The starting design is a nanobody (VHH) that sits against a bacterial FecR protein domain-containing protein, using its CDR loops and part of its framework.

Target sequence: MNDLRNIVSALVVSVFAWAPLMSHAQTEPVGFVKTVKGEAWITTAGQRVPAQLGTPVMQGSQLKTGPAGTLGVTFKDNTVMSFGPDTEMTVDEYLYAPAQGQLKLGTRLAKGSLNYVSGMLAKLKPEAVTVKTPGGIIGVRGTQFAATVQETP

Starting nanobody: QVQLVESGGGLVQAGGSLRLSCAASGFTFRILAIGWYRQAPGKQRELVAAIDSDGFTLYADFVEGRFTISRGNAKNTVYLQMNSLSVEDTAVYYCATVESFPGMRTRRYWGQGTQVTVSS

A model of the two together, with the target as the first chain:
């Protein structure tokens, strides 16, 4: 992984060396924006765009909502995540190959709030889903749960 | 006690069809999904199809549209309709579930399996 990260940091020069990676899992969305109110943004590979209905979410994307914003995302496995105001969350890892038992959904909620509704990934392998917060790691709890991170100014 | 009972296996000629049934009972907490898995001799067990409580389905790529997973009118019964069977589909087919417990614990349950044999 460090070698791939080093190759990525030289991306302007070695883009062609990553062609196979770009043509498959790394270039496909893991989810899409389904709802948005107020201001929300998705930053992927350093490119920040306003969130709108249908905006793609990728592995590595950062999702952010403004002070009056909300954002809803549905993932390929039918996981639904809804974000309240002042939320920052990153999709660290998404692996959805259920026939081979390869399932992972790792996210990091830096601040704000999350309402999580389980999709098939969590329903087949609940232990594969984590939400990392400053206060610890939250695993899947039933079919729906909520989490709030209070940020100390 | 949790019980998963498979039925519907048997011998069938290539190109034929079978319908497997899985009856689940004895769960105290929420069942998240019910899946069909298969294991051929000398191979690892692999997921064939799964269905969740909302009716969302998934299929392994090798199914190629030939199988359909569904829930029966009794919500604890799941079926696997298998059409256009080939010799490569010969395996023991298992029903499995994941039960979610308080405290973020989960437990996976397996049935005893039902043999499917496809003859050429």
């Amino acid at each position: 992984m460090n070698d791939l990260r080093n190759i990525v940091s030289a991306l302007v020069v070695s883009v062609f060396a990553w062609a196979p990676l770009m043509s498959h899992a790394q270039t496909e969305p893991v989810g899409f924006v389904k709802t948005v109110k107020g201001e929300a943004w998705i930053t992927t590979a350093g490119q920040r765009v306003p969130a709108q209905l249908g905006t793609p979410v990728m592995q590595g994307s950062q999702l952010k909502t403004g002070p009056a914003g909300t954002l809803g995302v549905t993932f390929k496995d039918n996981t639904v995540m809804s974000f309240g105001p002042d939320t920052e969350m990153t999709v660290d890892e998404y692996l959805y190959a259920p026939a081979q038992g390869q399932l992972k959904l790792g996210t990091r909620l830096a601040k704000g709030s999350l309402n999580y509704v389980s999709g098939m990934l969590a329903k087949l392998k609940p232990e594969a889903v984590t939400v990392k917060t400053p206060g610890g790691i939250i695993g899947v709890r039933g079919t729906q749960f909520a989490a709030t991170v209070q940020e100390t100014p | 006690q949790v019980q998963l009972v498979e039925s519907g296996g048997g011998l069938v000629q290539a190109g034929g069809s079978l319908r497997l049934s899985c009856a689940a009972s004895g769960f105290t907490f929420r069942i998240l999904a019910i899946g069909w898995y298969r294991q051929a001799p000398g191979k690892q067990r692999e997921l064939v199809a799964a269905i969740d409580s909302d009716g969302f389905t998934l299929y392994a790529d090798f199914v190629e549209g030939r199988f359909t997973i569904s829930r029966g009118n009794a919500k604890n019964t799941v079926y696997l309709q298998m059409n256009s069977l080939s010799v490569e589909d010969t395996a023991v087919y298992y029903c499995a579930t994941v039960e979610s417990f308080p405290g973020m614990r989960t437990r996976r349950y397996w049935g005893q399996g039902t043999q499917v044999t496809v003859s050429s």

Residues are numbered sequentially along each chain, without an antibody scheme. The binder's CDR1 and CDR2 gather around the target's helical M120 and K123, with binder D52 and D54 forming salt bridges to the lysine. Framework residue L47 rests on the target loop at P98 and A99, while CDR3 reaches target L124, P126 and G139. All structures and outcomes here are computed, and none has been confirmed by experiment. Each candidate is built on and compared with the template, the best design so far.

The R30L/A50S candidate is predicted to bind far less avidly than the template. In the template, binder R30 lies against target T143 and binder A50 against target M120. The candidate has no reliable pose, so the cost of losing the arginine cannot be separated from that of putting a hydroxyl beside a nonpolar methionine.

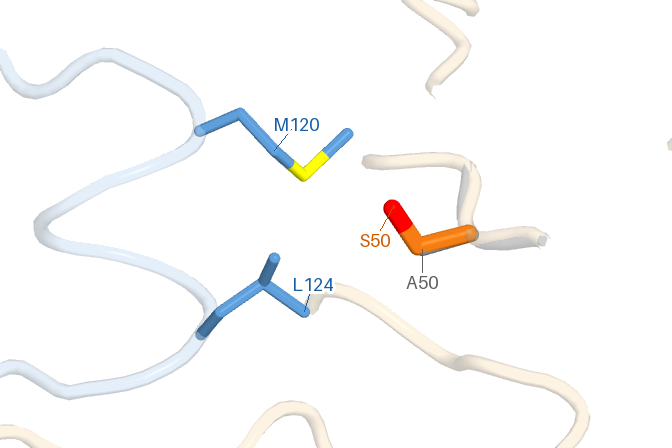
A50S is overlaid on the template's pose near target M120 and L124, with the old side chain gray, the new one orange and target residues blue. Each close-up shows one of several predicted models, with close polar atoms joined by dashes; only those that persist from model to model count as bonds in the text.

With the template as the baseline, A50H sharply lowers predicted affinity. The small CDR2 alanine against target M120 becomes a bulky, polar ring, and the binder can no longer be placed with confidence. This replacement comes alone and suggests that the site has little room to spare.

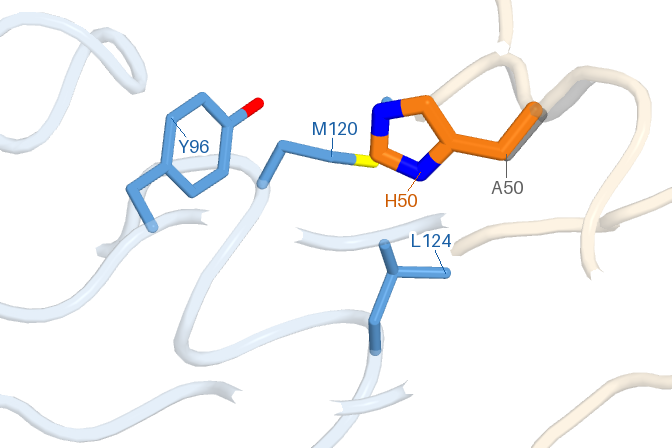
A50H is overlaid on the template's pose near target Y96, M120 and L124.

With A33M and D52Q, the binder is expected to grip the target far worse. Both original residues touch target K123, and D52 also meets target M120. Glutamine cannot keep the salt bridge, and methionine may crowd the helix, but the pose is too uncertain to say which matters.

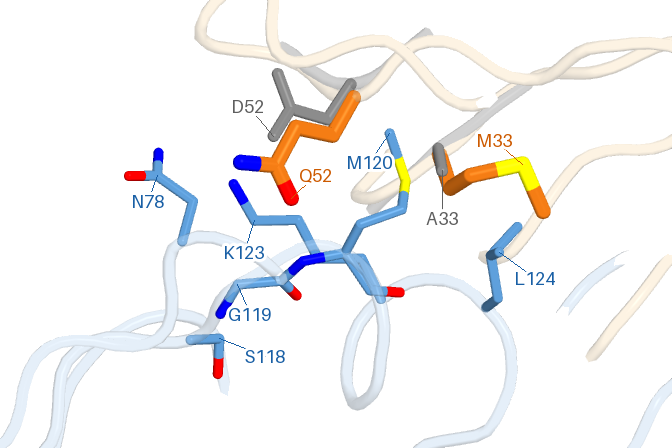
D52Q and A33M are overlaid on the template's pose near target M120, K123 and L124.

The F56I/R108P candidate is predicted to bind less avidly than the template. Binder F56 covers target D77, N78 and M120, while R108 in CDR3 hydrogen-bonds to the backbone of target L124. No dependable structure emerges, though isoleucine offers less surface and proline cannot supply arginine's hydrogen bond.

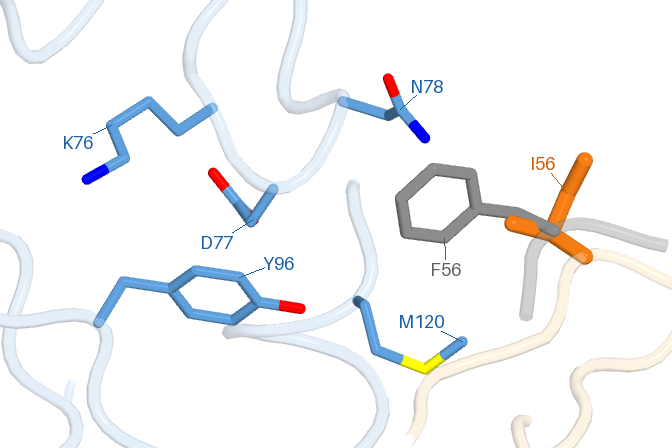
F56I is shown near target D77, N78 and M120.

Together, L32Q and T106M keep predicted affinity near the template's level. Binder Q32 retains target K123 and adds T143. Binder M106 retains target P126, adds V140 and G142, and forms a backbone hydrogen bond with V140. Meanwhile binder D54 loses its salt bridge, which may offset these additions. Neither replacement is kept.

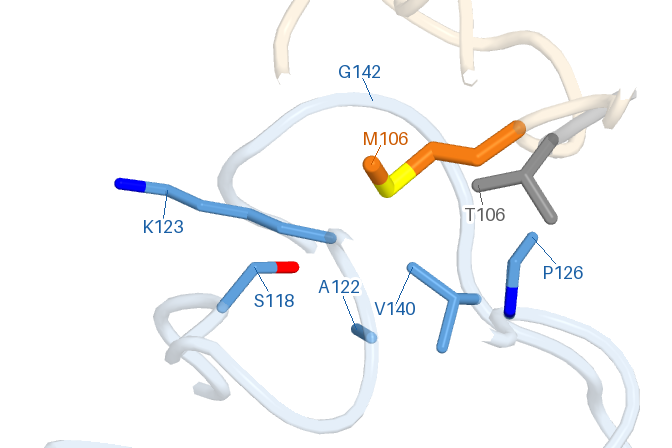
T106M is shown near target P126, V140 and G142, with the old binder overlaid on the new pose.

With M104G, the binder is expected to grip the target better. The CDR3 methionine lay against target G139, whereas glycine only brushes the target loop at V140, R141 and G142. Shedding the side chain, or gaining backbone freedom, may let CDR3 settle more comfortably there. This candidate becomes the template.

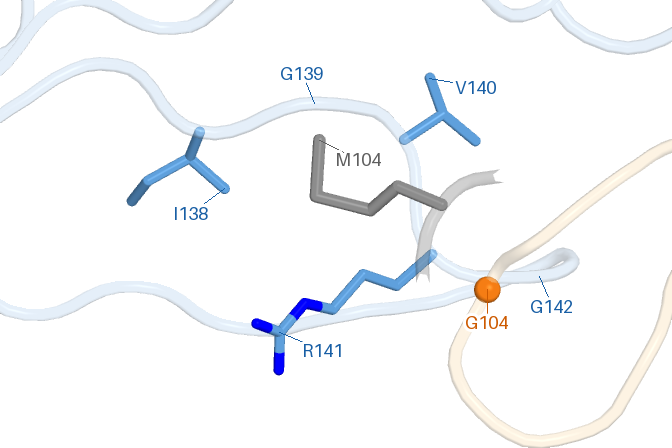
M104G is shown beside target G139 through G142.

The A50F/F56I/L58V candidate is predicted to bind far less avidly than the new template. All the original residues touch target M120, with F56 also meeting target N78 and L58 target P98. The replacements are hydrophobic, yet give no trustworthy pose, which suggests that this patch needs the proper shape as well as nonpolar surface.

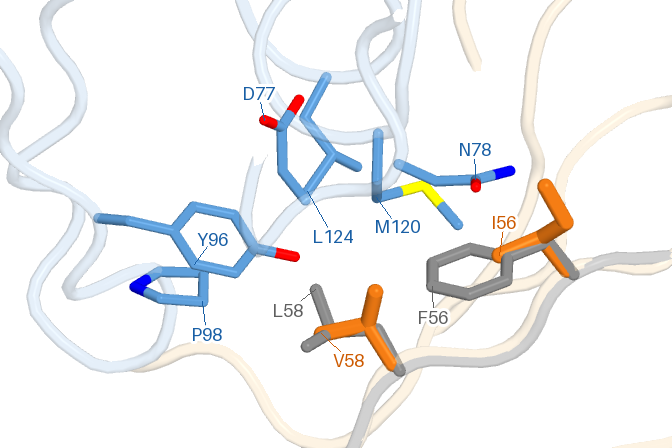
L58V and F56I are overlaid on the template's pose near target N78, P98 and M120.

Relative to the template, A50T with S100T greatly lowers computed affinity. Binder A50 sits against target M120, while S100 in CDR3 only grazes target G142. The new contacts are uncertain. Crowding at position 50 would fit the histidine result, although position 100 may contribute.

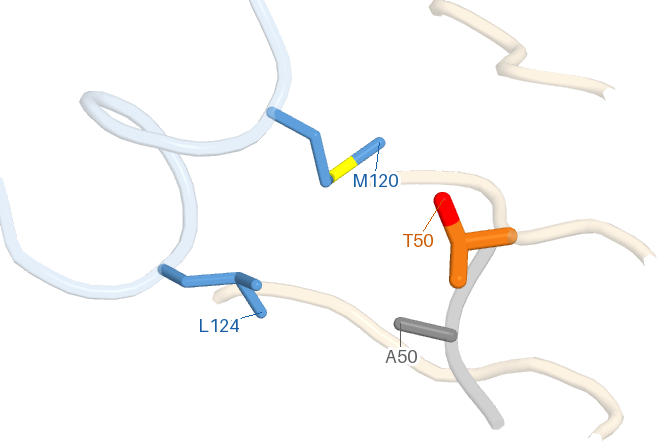
A50T is shown near target M120 and L124.

With G104V, the binder is modelled to grip the target worse. Glycine's light contact along target V140 to G142 shrinks to V140 alone. Elsewhere, binder L58 gains target Y96 and binder L47 loses its packing against target A99. The stiffer, branched valine may nudge the whole binder out of place.

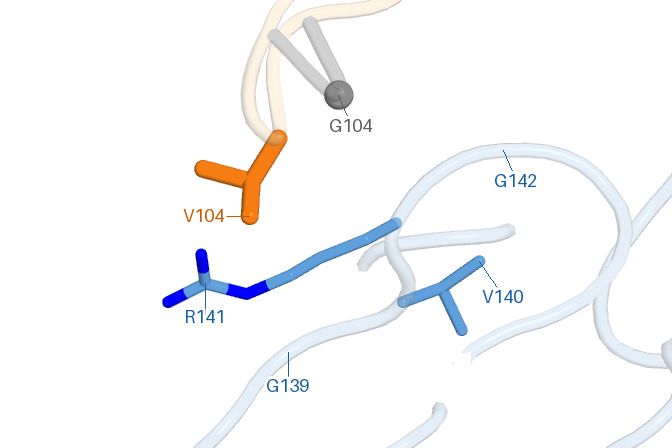
G104V is shown near target V140, R141 and G142.

The F56L/V98M/G104Y candidate is predicted to bind far less avidly than the template. It alters the binder's contacts with target N78 and M120 (position 56), P126 (position 98) and the V140 loop (position 104), and yields no convincing pose. Tyrosine runs against the apparent preference for glycine at 104, but its share of the loss is unknown.

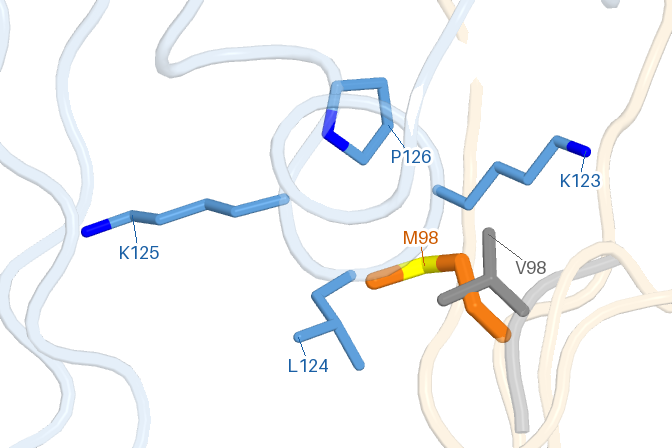
V98M is shown near target K125 and P126.

Against the template, A33L with R108K lowers predicted affinity. Binder L33 keeps target K123 and adds L124, which binder L47 now also reaches. However, K108 only skims L124, giving up arginine's hydrogen bond there and its salt bridge to target E127. Binder F56 and V98 lose their packing too. Positive charge alone may be insufficient at 108, or the leucine may displace the binder.

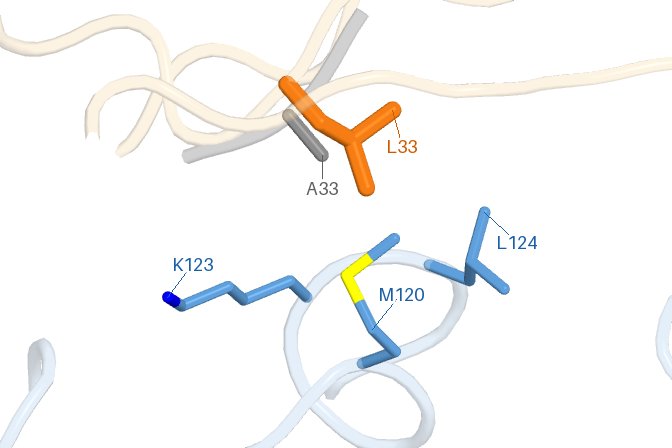
A33L is shown near target M120, K123 and L124.

With L32D, the binder is expected to grip the target about the same. Aspartate lies against target K123 as leucine did, without forming a salt bridge. Binder A50 and A60 gain contact with target L124 and A99 respectively, while binder A33 and D52 lose packing against K123, and L47 against A99. These shifts seem to cancel, and the template stands.

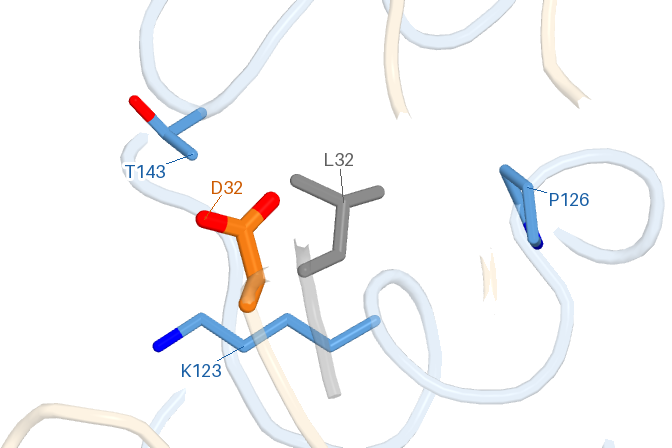
L32D is shown near target K123, P126 and T143.

The I51V/F56L/L58G candidate is predicted to bind far less avidly than the template. Binder I51 hardly reaches target M120, whereas F56 and L58 both press against it. Glycine removes the side chain spanning target P98 and M120, a plausible cause, though it is not isolated and the pose is unresolved.

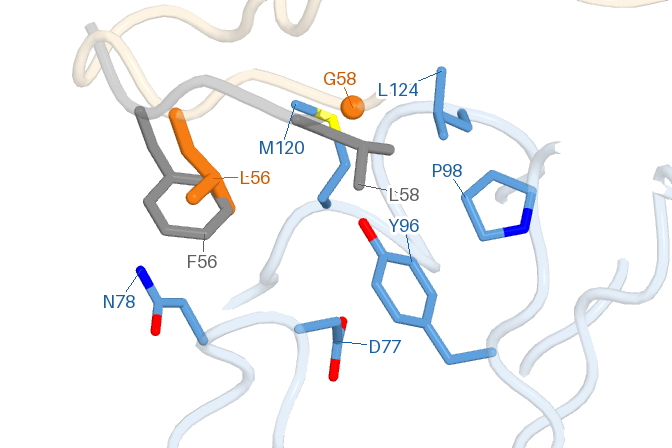
F56L and L58G are shown near target N78, P98 and M120.

With the template as the baseline, F56L plus S100L raises predicted affinity. Binder L56 has a lighter touch on target N78 and M120 than phenylalanine had, but L100 now lies against target G142, which serine only grazed. A glycine leaves its backbone open to a nonpolar partner, so this contact may explain the gain, although neither replacement is tested alone. Both enter the template.

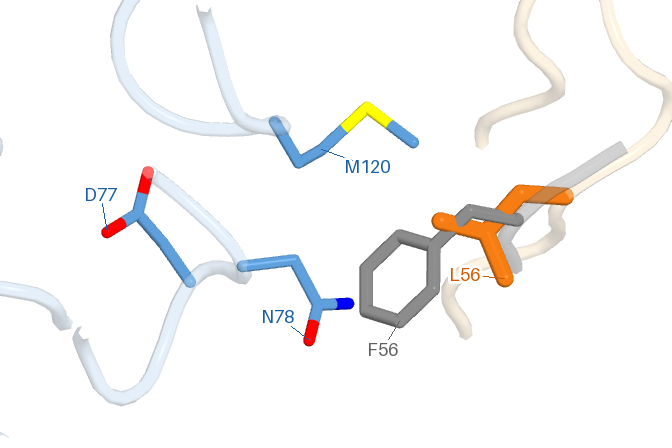
F56L is shown near target D77, N78 and M120.

With D52N, L56G and L58F, the binder is expected to grip the target far worse. Asparagine removes the charge paired with target K123, glycine drops the side chain near N78 and M120, and phenylalanine puts a rigid ring where leucine met P98 and M120. With no reliable pose, any of these could be responsible.

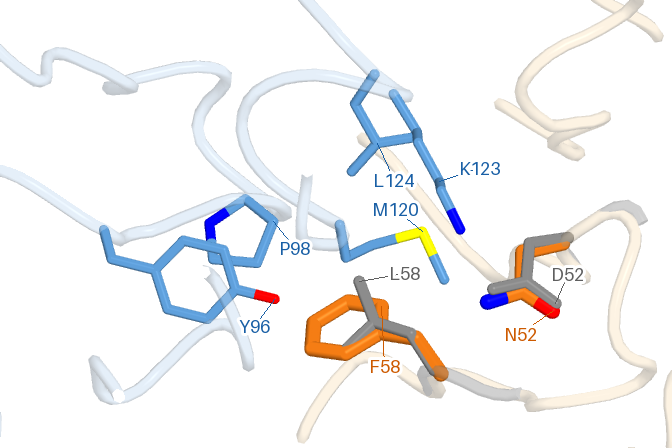
L58F and D52N are overlaid on the template's pose near target P98, M120 and K123.

The R30T/L56M/L58M candidate is predicted to bind more avidly than the template. Binder position 30 has no steady contact before or after. M56 restores packing against target N78 and M120, and M58 retains target P98 and M120. Binder A33 also gains a backbone hydrogen bond with target K123, and binder L47 reaches target L124. Flexible methionines may let the binder seat more closely on the helix, but the credit belongs to the set, which is carried forward.

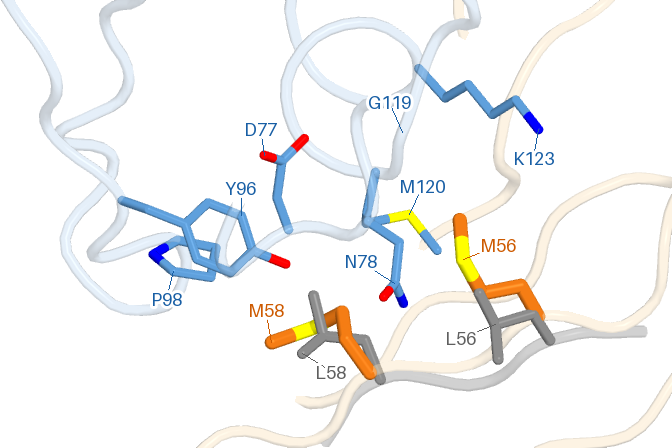
L58M and L56M are shown near target N78, P98 and M120.

Compared with this template, V98A with R108L sharply lowers computed affinity. Alanine trims the side chain resting on target P126, and leucine can make neither arginine's hydrogen bond to target L124 nor its salt bridge to E127. The binder's placement becomes uncertain, and both losses may matter.

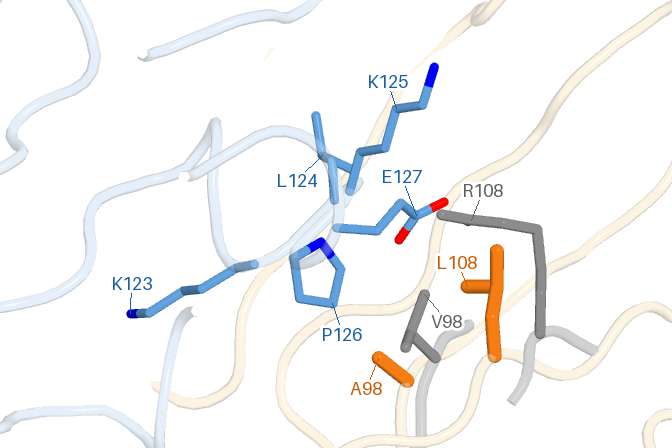
R108L and V98A are shown near target L124, P126 and E127.

The best design overall carries R30T, F56M, L58M, S100L and M104G. It has a confidently modelled interface and is predicted to bind far better than the start.

Final sequence: QVQLVESGGGLVQAGGSLRLSCAASGFTFTILAIGWYRQAPGKQRELVAAIDSDGMTMYADFVEGRFTISRGNAKNTVYLQMNSLSVEDTAVYYCATVELFPGGRTRRYWGQGTQVTVSS

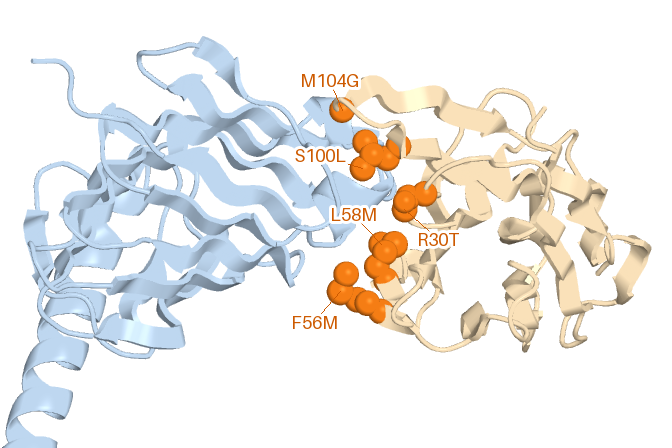
The final complex is shown with the target pale blue, the binder pale orange and the side chains that differ from the start as orange spheres.

The predictions favor a binder that surrounds the target's helical M120 and K123. For the lysine, that means aspartates at binder 52 and 54, with a small A33 close enough for a backbone hydrogen bond. For the patch formed by target N78, P98 and M120, it means flexible nonpolar side chains at binder 56 and 58, with L47 holding the neighbouring target loop. In CDR3, the favored set is V98 and T106 against target P126, leucine at 100 against target G142, glycine at 104, and arginine at 108 for target L124 and E127. Binder position 32 tolerates polar side chains without evident gain.

The predictions argue most directly against histidine at binder 50 and methionine or valine at 104. Every candidate that enlarges A50 or A33, neutralizes D52, shortens residue 58, or replaces V98 or R108 also fares worse, though most of that evidence comes from combined replacements.